The target is the cyclic di-GMP phosphodiesterase response regulator RpfG from Eubacteriales.

Target sequence: MANTQKHLISFNLEKEIEHGIQVSNLAFRVGKQMGLSGEICHELAVAGVLHDIGKLRLYSYIAGEENPMVVEEMRYVRRHPELGYESLKDRGYSAFVLESIYYHHENYDGSGYPENLAGEKIPLGARILRICDVYAALTSKRAYRDAFSGETAVKMVIDEVKNFDMQVFLAFQRAIHEEDEL

Starting minibinder sequence: NITPKEKRKHELELLRKLEKKQEKALKENPIDEVVDAYMSGQADEFEKRLKKELDELIDLIDDYLEKVQ

Co-folded model of the target and the binder:
Amino acid sequence: MANTQKHLISFNLEKEIEHGIQVSNLAFRVGKQMGLSGEICHELAVAGVLHDIGKLRLYSYIAGEENPMVVEEMRYVRRHPELGYESLKDRGYSAFVLESIYYHHENYDGSGYPENLAGEKIPLGARILRICDVYAALTSKRAYRDAFSGETAVKMVIDEVKNFDMQVFLAFQRAIHEEDEL
Amino acid sequence: NITPKEKRKHELELLRKLEKKQEKALKENPIDEVVDAYMSGQADEFEKRLKKELDELIDLIDDYLEKVQ
Repeated sequence: MANTQKHLISFNLEKEIEHGIQVSNLAFRVGKQMGLSGEICHELAVAGVLHDIGKLRLYSYIAGEENPMVVEEMRYVRRHPELGYESLKDRGYSAFVLESIYYHHENYDGSGYPENLAGEKIPLGARILRICDVYAALTSKRAYRDAFSGETAVKMVIDEVKNFDMQVFLAFQRAIHEEDEL
Repeated sequence: NITPKEKRKHELELLRKLEKKQEKALKENPIDEVVDAYMSGQADEFEKRLKKELDELIDLIDDYLEKVQ
């Protein structure tokens, strides 16, 4: 059988950082579409690159298909926002960046994690990261499926509209339409 | 103020540095040694080393972010 430990480490680091760069670029542009200051747009870009850094802590426990730590990994998946916060909290990042990362899996309807915040109780940066994260994941190739087109990914986002802030969603749509200038 | 071409160049440079870092980390942390440390109660040393590796990774990302603003 293949050495799953080598594949896991290599796969997670490269793909997670590429994903982070995609989220960073999109979050910056969403912030611009919302009229946020240049400083806040820069902080969104920082939070975007780093939002999944906590997953690297989780992967230290994965050792292959037969490893008993696989069960522990499943319980830890929802902890990566908290672990990311813990990994970054003493490095001088702003409260805006840290809160955006800690809450980036909260859903606008309160169904998310880690604290089930709803609506505008969710920090703005987290609300922006949430939709950017979902879209970037849908438009990226995964081991179990090909990337969806941007058009299809937007329709899938609309199907889950209760998860997202509507003002953020509208800015996101404007940002996606501008993405083709390159 | 950076062009899309310059930004892509910095992205590729970051990814190249990450590849080198990951190759080093895999060489220094063979899974057999990690499992042995866990079974012997010495996982704390691997967690310290992982923390250091993560800090170095974040430093590389900070350098990238500063270049691309």

All structures and binding changes described here are computational predictions, not experimental observations.

Placing p.Glu19Arg and p.Met39Glu on the binder sends predicted binding far above that of the starting design, the initial reference. Binder Glu19 has no stable contact, whereas Arg19 packs against target Glu14 and forms a salt bridge with it. Binder Glu39 only grazes target Met1. Charge pairing is a plausible explanation, though neither mutation is tested alone. Both carry forward.

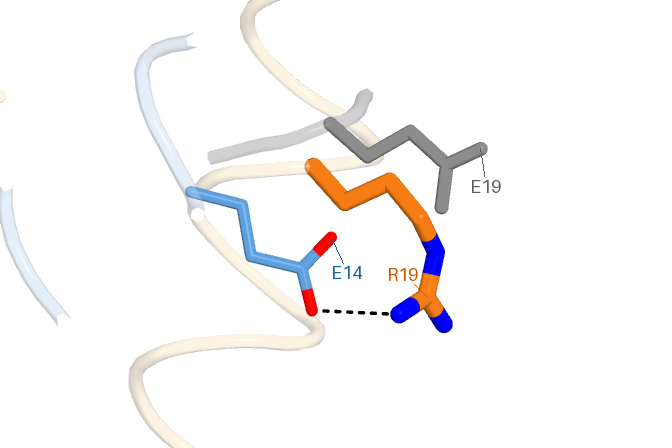
Binder p.Glu19Arg beside target Glu14, with the old side chain gray, the new one orange and the target blue. Only one of the repeated predictions is pictured each time, with dashes for its possible hydrogen bonds; the description keeps to bonds found in a majority of the models.

Were the binder to take on p.Gln22Phe, the result would be a large predicted loss of binding. Binder Gln22 hydrogen-bonds to the backbone of target Phe11 and Leu13. Phenylalanine still rests against Leu13 but cannot supply those bonds, which probably explains the loss. The reference keeps glutamine.

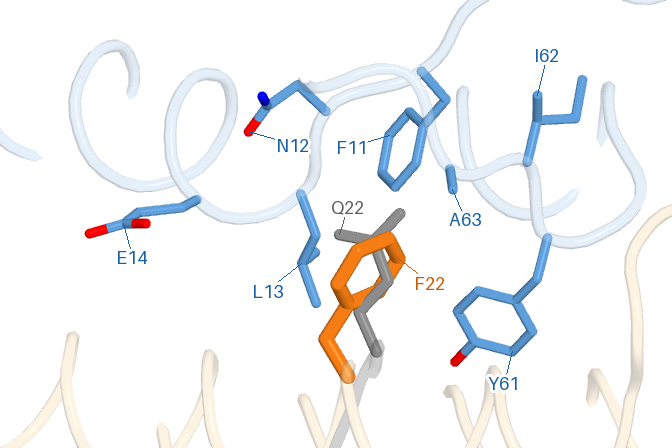
Binder p.Gln22Phe with target Phe11, Asn12 and Leu13.

In comparison to the reference, the binder carrying p.Leu18Tyr shows a gain in predicted affinity. Either side chain lies against target Leu13 and Ile17, but neighboring contacts appear: binder Glu11 hydrogen-bonds to target Asn25, while binder Leu14 and Ile61 meet target Ile17 and Val49, respectively. The ring may seat the helices better. This candidate becomes the reference.

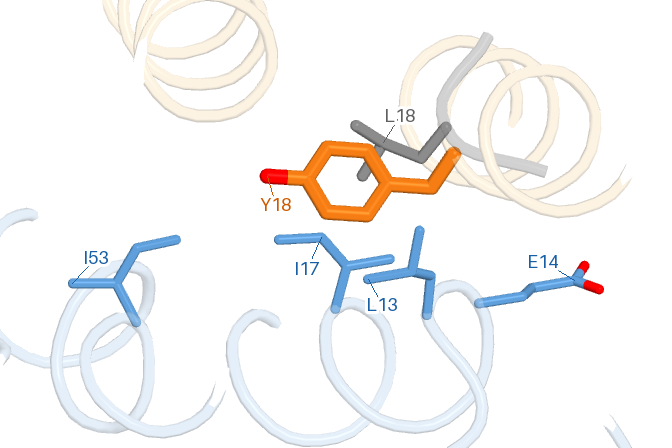
Binder p.Leu18Tyr among target Leu13, Glu14, Ile17 and Ile53.

The next candidate pairs p.Arg19Pro with p.Leu50Asn and is modelled as a looser binder than the reference. Proline gives up the salt bridge to target Glu14 and may distort the binder's first helix, while asparagine loses leucine's packing against target Tyr61. The binder shifts, and its Tyr18 and Gln22 lose interactions with target Leu13. Neither mutation is kept.

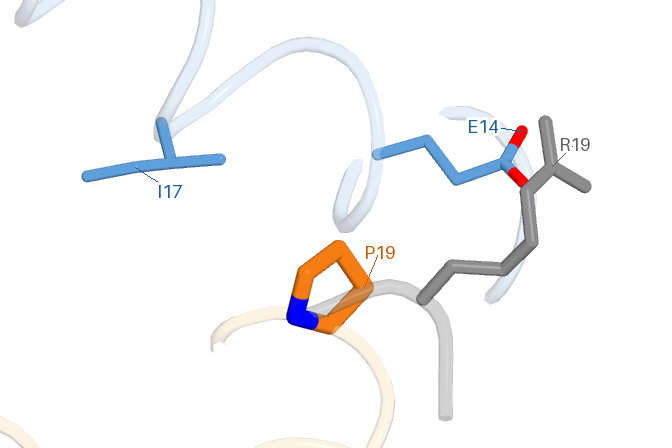
Binder p.Arg19Pro near target Glu14 and Ile17.

The mutation p.Leu15Asn yields a binder expected to grip the target far less firmly than the reference does. Binder Leu15, on the first helix, nestles among target Glu14, Ile17, Glu18 and Ile21. A small polar amide probably cannot replace this nonpolar packing, although the candidate cannot be placed reliably enough to read its contacts. Leucine stays.

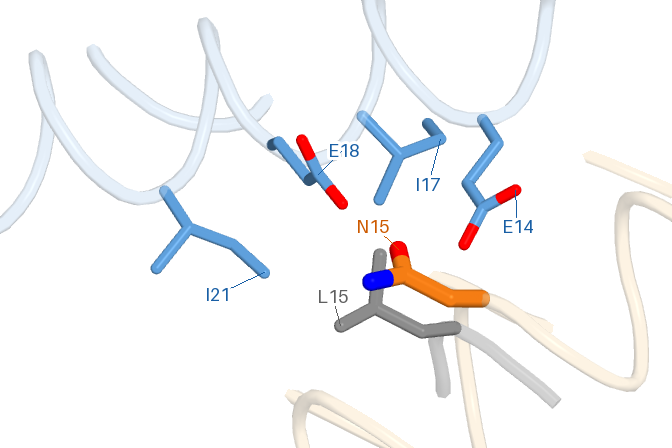
Binder p.Leu15Asn with target Glu14, Ile17, Glu18 and Ile21.

With p.Lys21Leu and p.Val34Gln on the binder, computed binding falls far below the reference. Binder position 21 loses its faint contact with target Leu13, and position 34 trades packing against target Ser60 for a brush with Tyr61. The first helix also loses packing against target Glu14 and a hydrogen bond to the Leu13 backbone. Neither mutation can be blamed alone, and both are dropped.

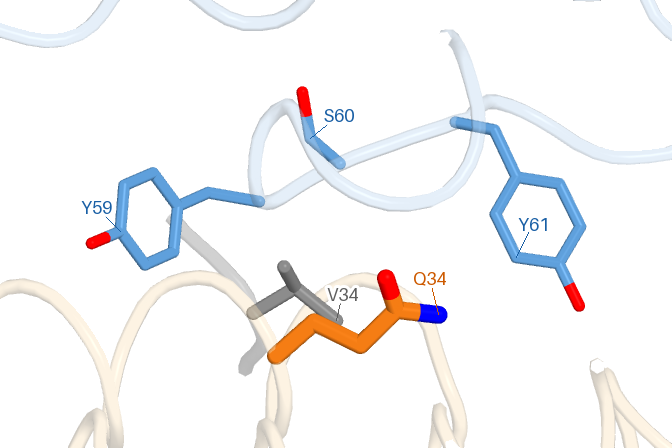
Binder p.Val34Gln beside target Tyr59, Ser60 and Tyr61.

Were the binder to adopt p.Glu11Ser, p.Glu39Gly, p.Phe46Leu and p.Tyr64Phe, predicted binding would drop sharply. In the reference, binder Glu11 lies against target Ile21 and hydrogen-bonds to Asn25, while the other three have little or no contact. Serine may be too short, and glycine may loosen the second helix, but without a reliable placement these remain guesses. The reference stands.

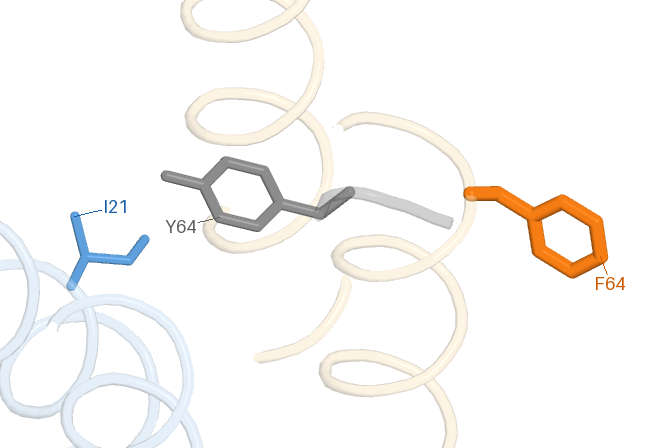
Binder p.Tyr64Phe near target Ile21, with the candidate overlaid on the reference's pose.

Compared with the reference, the binder carrying p.Tyr18Ile and p.Gln69Trp shows essentially unchanged predicted affinity. Binder Ile18 retains target Leu13 and Ile17 and adds Glu14. At the binder's tail, where glutamine only skims target His42, tryptophan covers Asn25, Phe28, His42 and Ala45. A broader interface need not be a better one, and neither mutation carries forward.

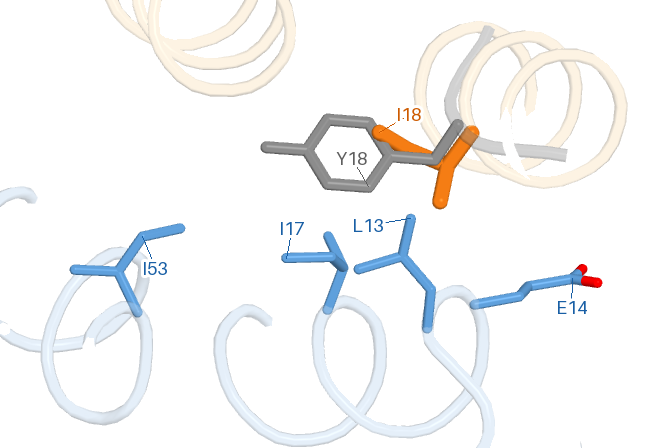
Binder p.Tyr18Ile among target Leu13, Glu14, Ile17 and Ile53.

Here p.Tyr18Leu, p.Ala25Phe, p.Leu54Thr and p.Leu57Ser are evaluated together, and the result is a tighter predicted binder than the reference. On the third helix, binder Thr54 keeps target Leu56 and Arg57 but releases Ile53, and binder Ser57 gives up packing against target Leu13 and Tyr61. Binder Leu18 keeps tyrosine's partners, and Phe25 finds no stable one. These local contacts do not explain the gain, which may come from an accompanying shift that brings binder Ile31 onto target Leu8. All four enter the reference.

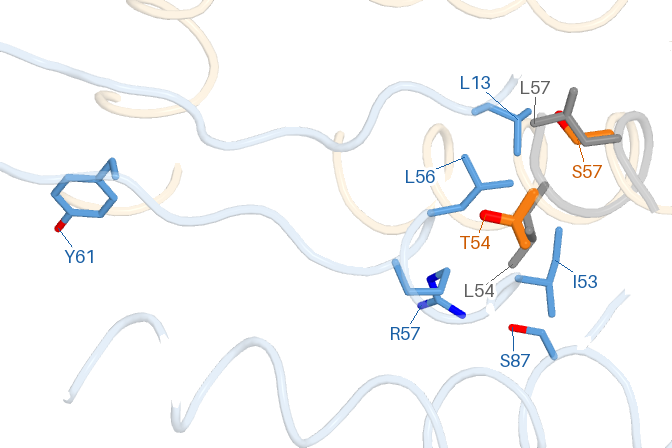
Binder p.Leu54Thr and p.Leu57Ser with target Leu13, Ile53, Leu56, Arg57 and Tyr61.

Combining p.Leu15Lys and p.Asp62Tyr yields a binder predicted to hold the target much less firmly than the reference. Binder Lys15 gains a salt bridge to target Glu18 but loses Ile17. Binder Tyr62 forfeits aspartate's salt bridge to target Arg91 and hydrogen bond to Tyr93. The new charge pair apparently cannot repay those losses, and the candidate is set aside.

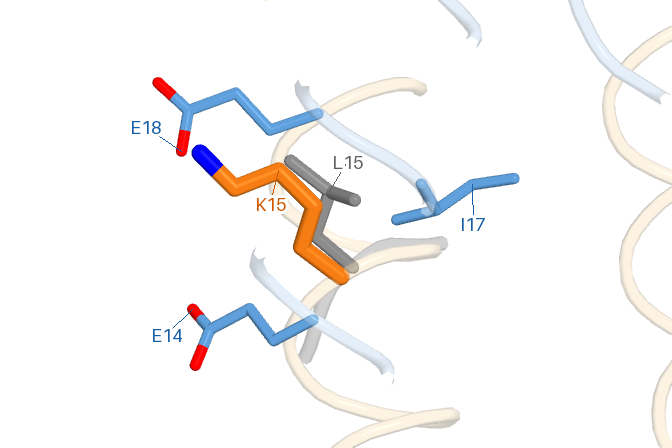
Binder p.Leu15Lys beside target Glu14, Ile17 and Glu18.

Putting p.Leu18Tyr and p.Arg19Ile on the binder takes modelled binding far below the reference. Both positions keep their packing partners, but binder Gln22 loses its bond to target Phe11, and binder Ile31 leaves target Leu8. Tyrosine helps in the earlier background, so either the changed context or the missing positive charge near target Glu14 may be responsible. Neither is retained.

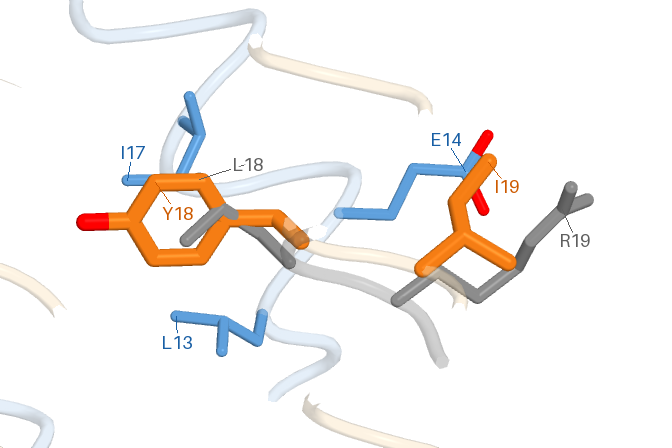
Binder p.Leu18Tyr and p.Arg19Ile with target Leu13, Glu14 and Ile17.

Were the binder to acquire p.Leu26Asp and p.Ile31Ala, predicted binding would improve. Binder position 26 swaps a glancing contact with target Ser10 for one with Tyr59. On the second helix, binder Ala31 keeps target Leu8 but lets go of His7. The contacts offer no clear reason for the gain. Both mutations join the reference.

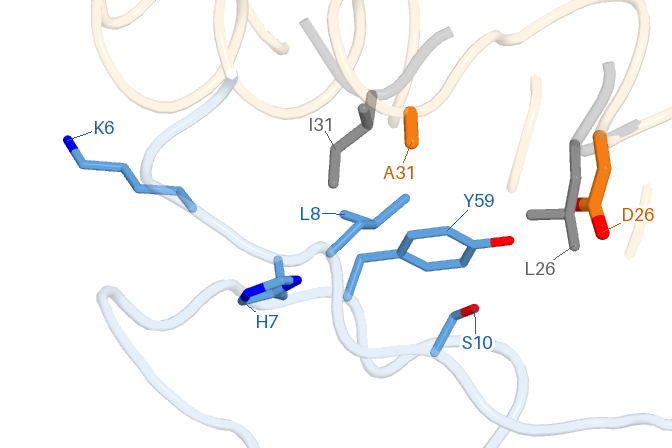
Binder p.Ile31Ala and p.Leu26Asp near target His7, Leu8, Ser10 and Tyr59.

Relative to the reference, the binder carrying p.Glu39Asp and p.Lys51Asn shows about the same computed affinity. Binder Glu39 by now packs against target Lys6 and Tyr61 and forms a salt bridge with that lysine. The shorter aspartate keeps only the bridge, while binder Asn51 adds a hydrogen bond to target Arg57. These effects may cancel or simply be small. The reference is unchanged.

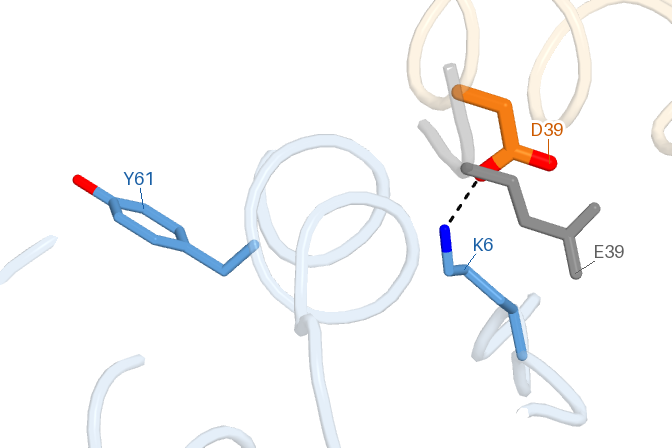
Binder p.Glu39Asp with target Lys6 and Tyr61.

Under evaluation next are p.Leu18Trp, p.Phe25Trp, p.Lys51Gln and p.Thr54Trp, which give a far looser predicted binder than the reference. Each adds contact: binder Trp18 and Trp54 both reach target Ile53, binder Trp25 settles against target Tyr59, and binder Gln51 hydrogen-bonds to target Arg57. However, binder Val35, Tyr38 and Ile58 lose target Tyr61, Tyr59 and Ser87, respectively, suggesting that the added bulk disrupts packing elsewhere. None is kept.

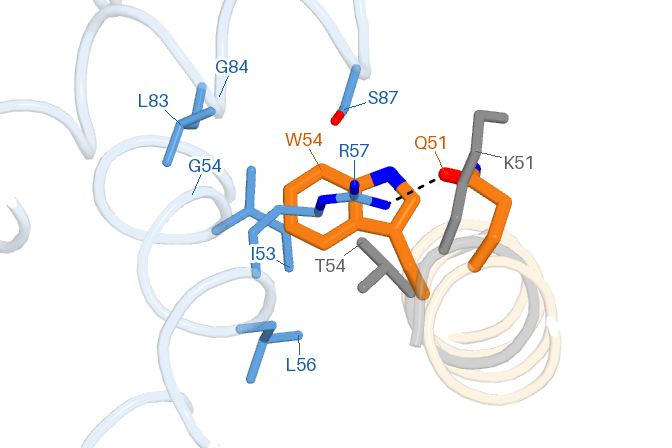
Binder p.Thr54Trp and p.Lys51Gln with target Ile53, Gly54, Leu56, Arg57 and Ser87.

Together, p.Leu15Asn, p.Asp59Trp, p.Tyr64Ile and p.Gln69Ser yield a binder with a much weaker expected grip than the reference. Binder Asn15 hydrogen-bonds to target Glu18 but loses Ile17, and binder Trp59 cannot keep aspartate's salt bridge to target Arg91. Contacts at binder positions 64 and 69 also fade. Since p.Leu15Asn is damaging alone, it probably contributes here. The candidate is dropped.

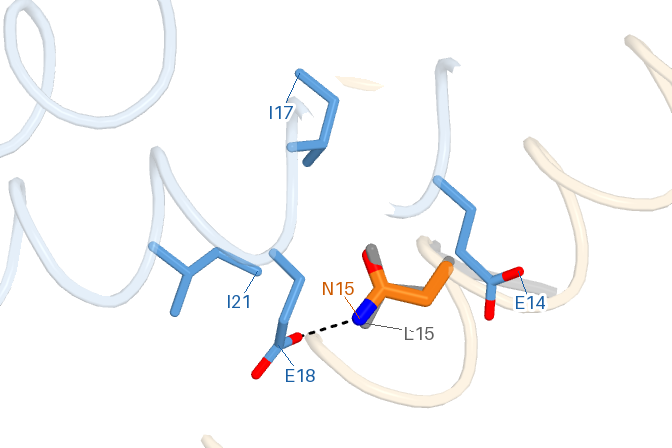
Binder p.Leu15Asn amid target Glu14, Ile17, Glu18 and Ile21.

With p.Arg19Glu, p.Phe25Val, p.Val34Ile and p.Thr54Leu on the binder, predicted binding is down steeply against the reference. Binder Glu19 puts a negative charge beside target Glu14, binder Val25 no longer brushes target Tyr59, and binder Gln22 loses its bond to target Phe11. Repulsion and lost contacts plausibly outweigh the new packing of binder Ile34 against target Tyr59 and binder Leu54 against target Ile53. The reference remains.

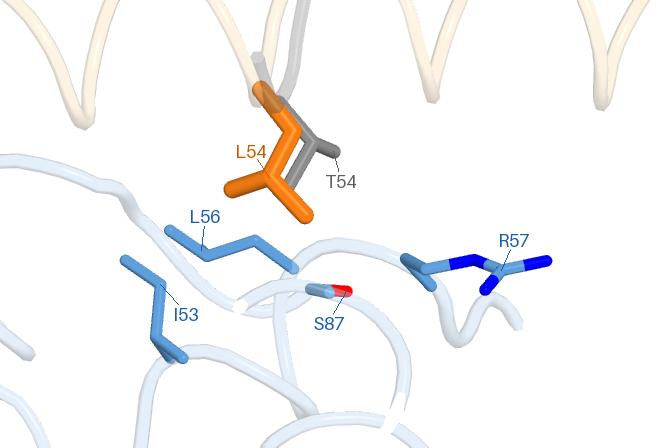
Binder p.Thr54Leu beside target Ile53, Leu56, Arg57 and Ser87.

Were the binder to take on p.Glu39Gln and p.Asp59His, modelled binding would hardly change. Binder Gln39 keeps target Tyr61 but loses the salt bridge to Lys6, and binder His59 loses the one to target Arg91. These bridges seem dispensable, the latter perhaps because binder Asp55 and Asp62 also engage that arginine. Neither mutation is adopted.

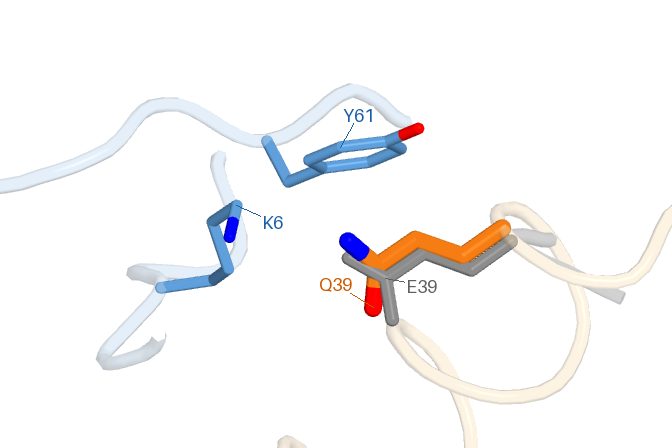
Binder p.Glu39Gln with target Lys6 and Tyr61.

The best design overall carries p.Glu19Arg, p.Ala25Phe, p.Leu26Asp, p.Ile31Ala, p.Met39Glu, p.Leu54Thr and p.Leu57Ser. It is predicted to bind far better than the start, with a confidently modelled interface.

Final sequence: NITPKEKRKHELELLRKLRKKQEKFDKENPADEVVDAYESGQADEFEKRLKKETDESIDLIDDYLEKVQ

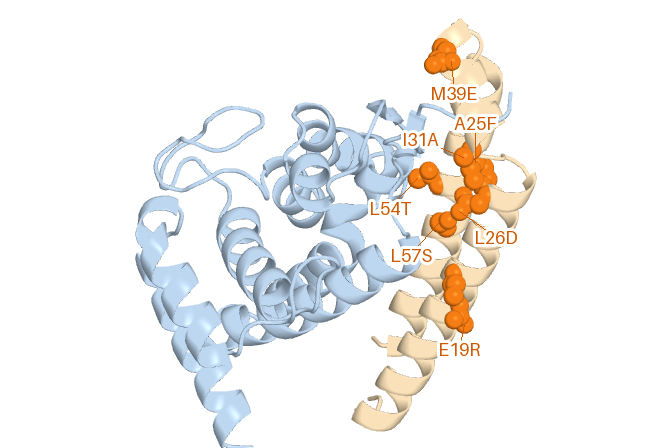
The final complex, with the target pale blue, the binder pale orange and side chains that differ from the start as orange spheres.

Against this target, the predictions favor a first binder helix with nonpolar Leu15 on target Ile17, Gln22 hydrogen-bonding to the backbone of target Phe11 and Leu13, and positive Arg19 near target Glu14. Binder position 18 suits a hydrophobic side chain over target Leu13 and Ile17, with the best choice apparently depending on context.

On the second helix, binder Ala31, Val34, Val35 and Tyr38 supply packing across target Leu8, Tyr59 and Tyr61. On the third, binder Ile58, Ile61 and Leu65 cover the hydrophobic stretch from target Val46 to Ile53, while acidic residues, including binder Asp62, face target Arg91. Small polar residues are accommodated at binder positions 54 and 57.

The predictions argue against polar residues at binder position 15 and phenylalanine at 22. Less certainly, because the mutations come in groups, they also disfavor proline, isoleucine or glutamate at 19, tyrosine at 62, and crowding the interface with several tryptophans.